Antibody substitutions against a Micrococcales metallopeptidase family protein

Our target is a metallopeptidase family protein from Micrococcales, possibly one domain of it: MRSRSAAFDDAVLRAVEVCESRWSVSVADIEIGVEEVPPSDPSSWEDSVPLGRAFPADGRHRARMVLYRLPIQTRAHDRVEREALIEHVVRTQLAGLLGRPLDDEDDL

Our starting binder is an antibody Fv: VH: QVQLVQSGAEVKKPGASVKVSCKASGYTFYNYYMHWVRQAPGQGLEWMGRINPNNGETKYAPRLQDRVTMTRDTSTSTVYMELSSLRSEDTAVYYCARTELLTLGYWGQGTTVTVSS VL: DVVMTQSPLSLPVTLGQPASISCKSSQSSKEKLGLSGLNWFQQRPGQSPRRLIYWTSNISSGVPDRFSGSGSGTDFTLKISRVEAEDVGVYYCMQITRELFTFGQGTRLEIK

The site centers on a target helix, including Asp10, Leu13, Glu17 and Ser21, and continues through a loop into a strand at Ile32. The heavy chain mainly covers the helix, while the light chain reaches its beginning, the loop and the strand. Numbering is sequential along each chain. All structures and binding effects here are computed, not measured.

We begin with isoleucine in place of light-chain Leu33, in CDR-L1, which is expected to hurt. Leucine rests against target Asp9, Leu13, Ile32 and Gly33, and pairs its backbone with that of Ile32. Isoleucine holds no stable contact, and heavy-chain hydrogen bonds to target Arg22 and Ser24 also disappear. Branching next to the backbone may fit poorly here. The start remains the running best.

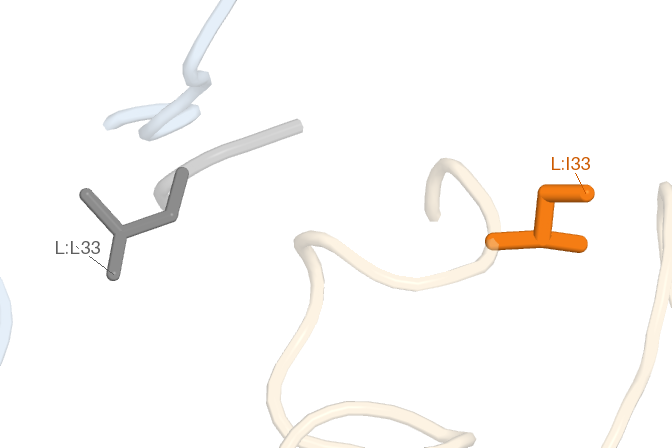
Isoleucine (orange) in place of light-chain Leu33 (gray), with no target residue (blue in other close-ups) near enough to draw. The close-ups each come from a single predicted structure, whose polar contacts are dashed; some don't hold up in repeat predictions, and the text doesn't count them.

With phenylalanine in place of heavy-chain Glu100, in CDR-H3, we get a far poorer predicted binder. Glutamate only grazes target Glu17, yet the candidate cannot be placed reliably on the target. That faint contact does not explain so large a loss.

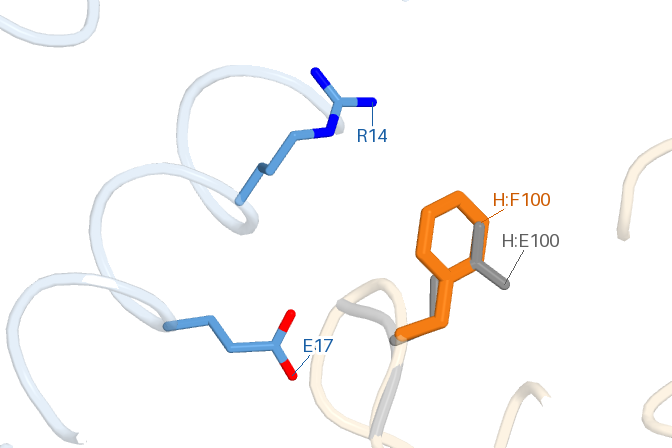
Phenylalanine in place of heavy-chain Glu100, with target Arg14 and Glu17.

Next door, we put lysine in place of heavy-chain Leu101, and the predicted effect is negative. Leucine lies across target Asp10, Leu13 and Arg14, while its backbone hydrogen-bonds to Glu17. With lysine, the binding arrangement becomes uncertain, perhaps because a charged tip is costly to bury against the helix.

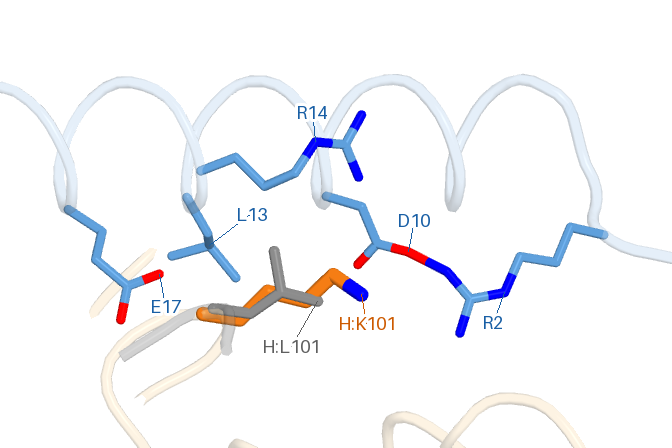
Lysine in place of heavy-chain Leu101, with target Arg2, Asp10, Leu13, Arg14 and Glu17.

Arginine in place of the same heavy-chain Leu101 is expected to hurt greatly. Again, no dependable complex emerges. Despite the acidic target residues nearby, both results suggest that this patch prefers compact hydrophobic packing to a long, positive side chain.

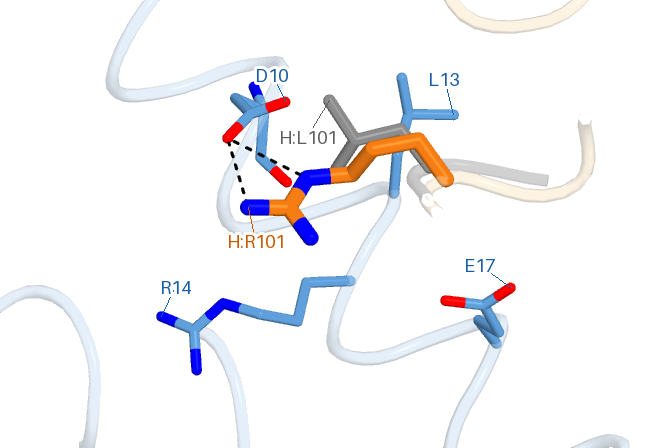
Arginine in place of heavy-chain Leu101, with target Asp10, Leu13, Arg14 and Glu17.

In CDR-H1, aspartate in place of heavy-chain Tyr30 has a strongly negative predicted effect. Tyrosine leans on target Arg22 and bonds to Ser21 through its backbone. How the aspartate candidate would sit is unclear, so the cause stays open. Our running best is still the start.

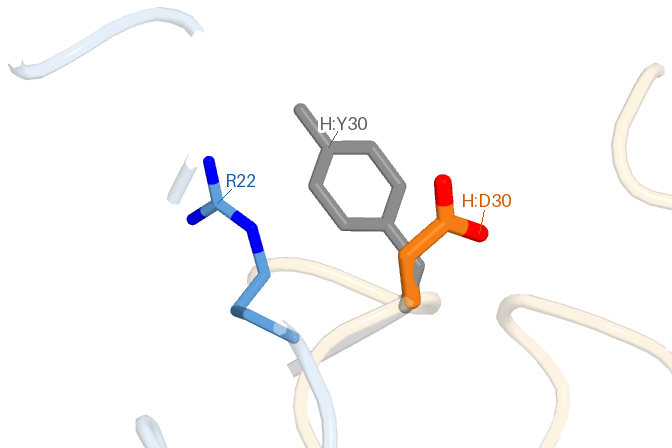
Aspartate in place of heavy-chain Tyr30, with target Arg22.

Now take serine in place of heavy-chain Asn55, in CDR-H2, which is expected to help. Both residues hydrogen-bond to target Ser24, and the shorter serine may do so more comfortably. Elsewhere, light-chain Glu99 settles against target Ser26, while heavy-chain Asn31 loses its packing with target Arg22 and light-chain Lys30 its bond to the target's Ala28 backbone. This candidate becomes the running best.

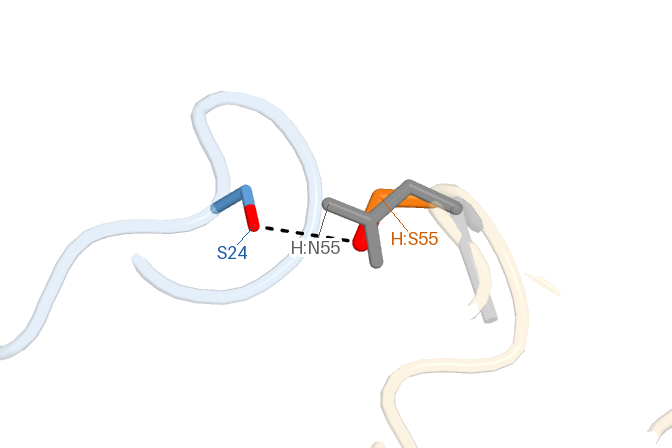
Serine in place of heavy-chain Asn55, with target Ser24.

On that background, threonine in place of heavy-chain Asn31, in CDR-H1, gives a poorer predicted binder. The backbone bond to target Ser21 survives, but the hydrogen bond to target Arg22 goes. Threonine probably lacks the reach of the amide, and we keep asparagine.

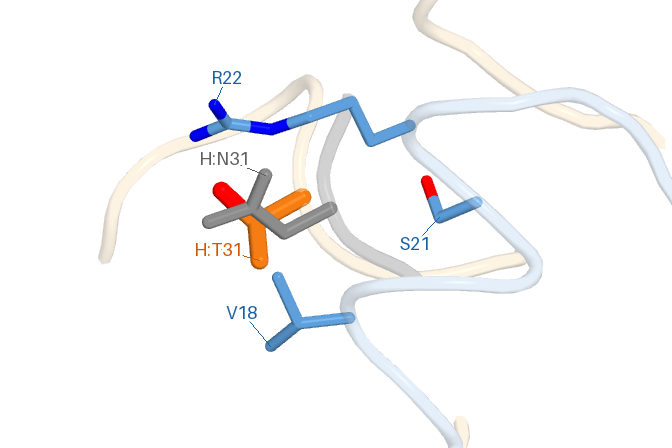
Threonine in place of heavy-chain Asn31, with target Val18, Ser21 and Arg22.

For alanine in place of light-chain Lys32, in CDR-L1, the predicted effect is about neutral. Lysine bonds to the target backbone at Val27 and Ile30 and lies against Val27 and Ile32, whereas alanine merely brushes Leu13 and Ile32. Meanwhile, light-chain Lys30 switches its salt bridge from target Asp29 to Glu20 and escapes the like charge of target Arg62, which may offset the loss. The running best keeps lysine.

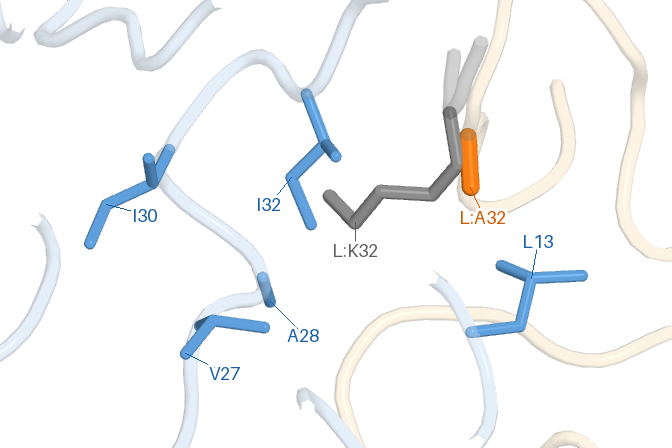
Alanine in place of light-chain Lys32, with target Leu13, Val27, Ala28, Ile30 and Ile32.

Aspartate in place of light-chain Leu33 makes a much poorer predicted binder. Leucine nestles between the target's helix and strand, but with aspartate there is no trustworthy placement. A carboxylate is probably unwelcome beside the hydrophobic target residues Leu13 and Ile32.

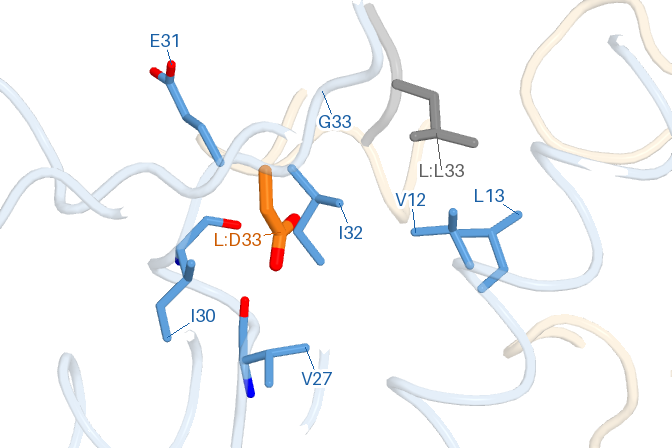
Aspartate in place of light-chain Leu33, with target residues including Val12, Leu13 and Ile32.

Back in CDR-H1, histidine in place of heavy-chain Tyr32 gives a better predicted binder. Tyrosine simply rests against target Glu17. Histidine hydrogen-bonds to it and adds a backbone bond to target Ser21, so the smaller polar ring seems to suit this helix face. Heavy-chain Leu102 also gains contact with target Val16, although heavy-chain Glu100 loses a backbone bond to target Glu17. Histidine joins serine in the running best.

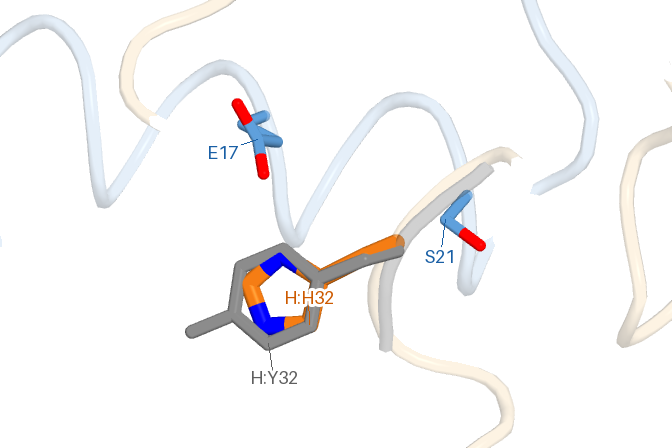
Histidine in place of heavy-chain Tyr32, with target Glu17 and Ser21.

Serine in place of light-chain Asn58, in CDR-L2, is expected to hurt badly. Asparagine only skims target Arg2, and serine has no lasting target contact. These contacts leave the size of the effect unexplained, and asparagine stays.

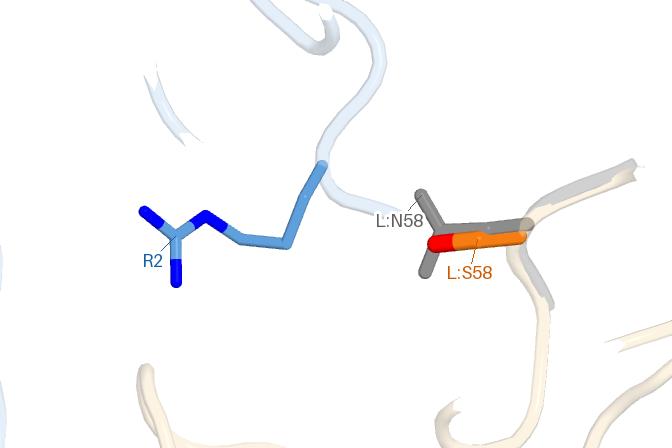
Serine in place of light-chain Asn58, with target Arg2.

In the framework, we try phenylalanine in place of light-chain Tyr54, and the predicted effect is sharply negative. Tyrosine hydrogen-bonds to target Arg2 and Asp10 and sits against Asp10. Phenylalanine just leans on Arg2. Since only the hydroxyl is removed, its bonds probably matter a great deal.

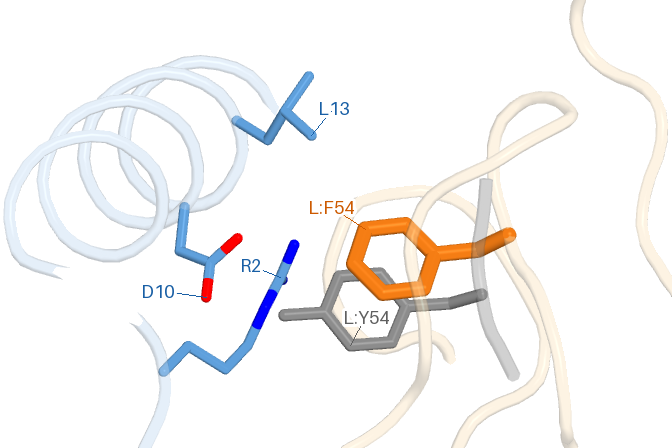
Phenylalanine in place of light-chain Tyr54, with target Arg2, Asp10 and Leu13.

With valine in place of light-chain Leu33, the candidate is a far poorer predicted binder. Leucine's hold on the target's helix and strand gives way to an unresolved arrangement. Taken with isoleucine and aspartate, this suggests that the position needs leucine's shape as well as its hydrophobicity.

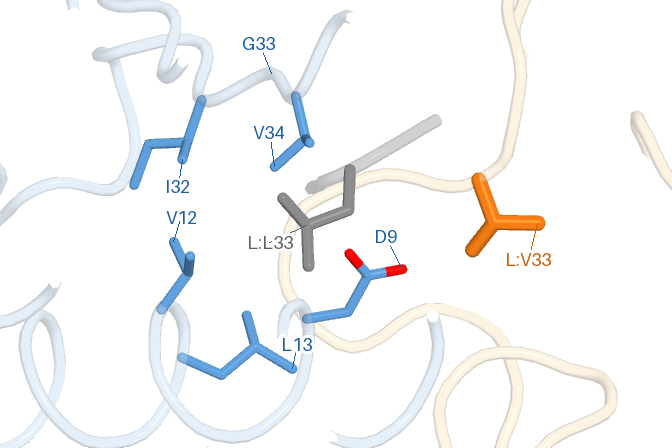
Valine in place of light-chain Leu33, with target residues including Asp9, Leu13, Ile32 and Gly33.

Glutamate in place of heavy-chain Tyr30 is expected to make little difference. In the running best, tyrosine offers only its backbone bond to target Ser21, and glutamate preserves it. Negative charge alone therefore seems unlikely to explain the aspartate result; side-chain length or the changed background may matter. We retain tyrosine.

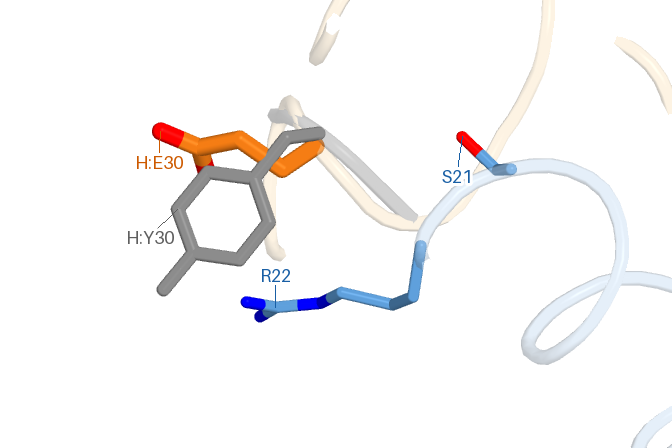
Glutamate in place of heavy-chain Tyr30, with target Ser21 and Arg22.

In CDR-L3, glycine in place of light-chain Arg98 has a positive predicted effect. Arginine forms a salt bridge with target Asp29, while glycine hardly reaches target Ala28, and light-chain Glu99 loses its hydrogen bond to target Ser26. The contacts do not explain the gain, though glycine might let the loop relax. We carry it forward.

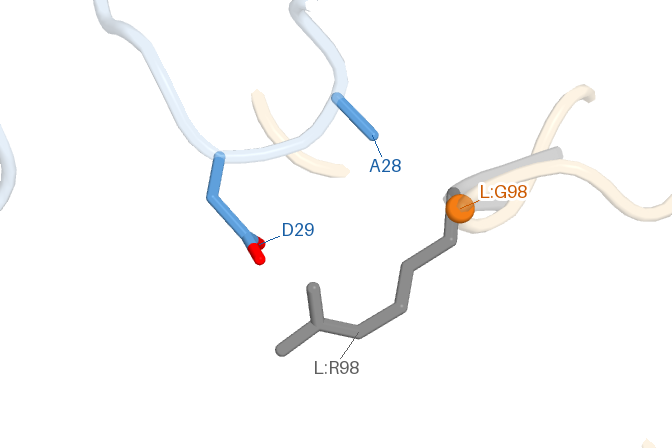
Glycine in place of light-chain Arg98, with target Ala28 and Asp29.

Our best design overall combines heavy-chain His32 and Ser55 with light-chain Gly98, and is a far better predicted binder than the start: VH: QVQLVQSGAEVKKPGASVKVSCKASGYTFYNHYMHWVRQAPGQGLEWMGRINPNSGETKYAPRLQDRVTMTRDTSTSTVYMELSSLRSEDTAVYYCARTELLTLGYWGQGTTVTVSS VL: DVVMTQSPLSLPVTLGQPASISCKSSQSSKEKLGLSGLNWFQQRPGQSPRRLIYWTSNISSGVPDRFSGSGSGTDFTLKISRVEAEDVGVYYCMQITGELFTFGQGTRLEIK

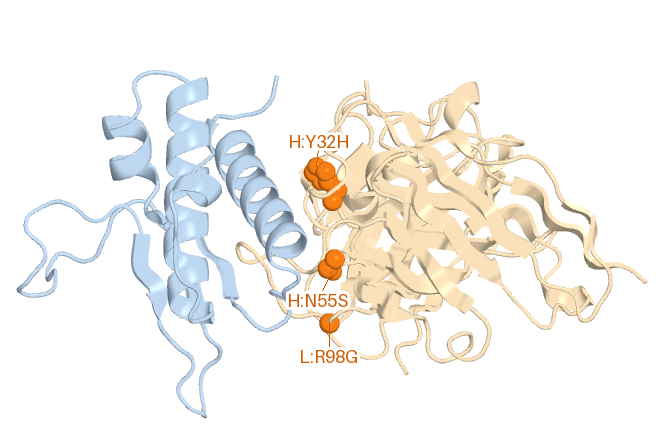
The final complex, with the target pale blue, the binder pale orange and the side chains that differ from the start as orange spheres.

So what does this target want? The predictions favor leucine at light-chain 33, between the target's helix and strand, and at heavy-chain 101, against the helix. Around these, they favor well-placed hydrogen-bonding groups: light-chain Tyr54 for target Arg2 and Asp10, heavy-chain His32 for target Glu17, heavy-chain Asn31 for target Arg22, and heavy-chain Ser55 for target Ser24. For less clear reasons, they also prefer light-chain Asn58 and Gly98.

They argue against charge at either leucine position, isoleucine or valine at light-chain 33, removing the hydroxyl of light-chain Tyr54, phenylalanine at heavy-chain 100 and aspartate at heavy-chain 30.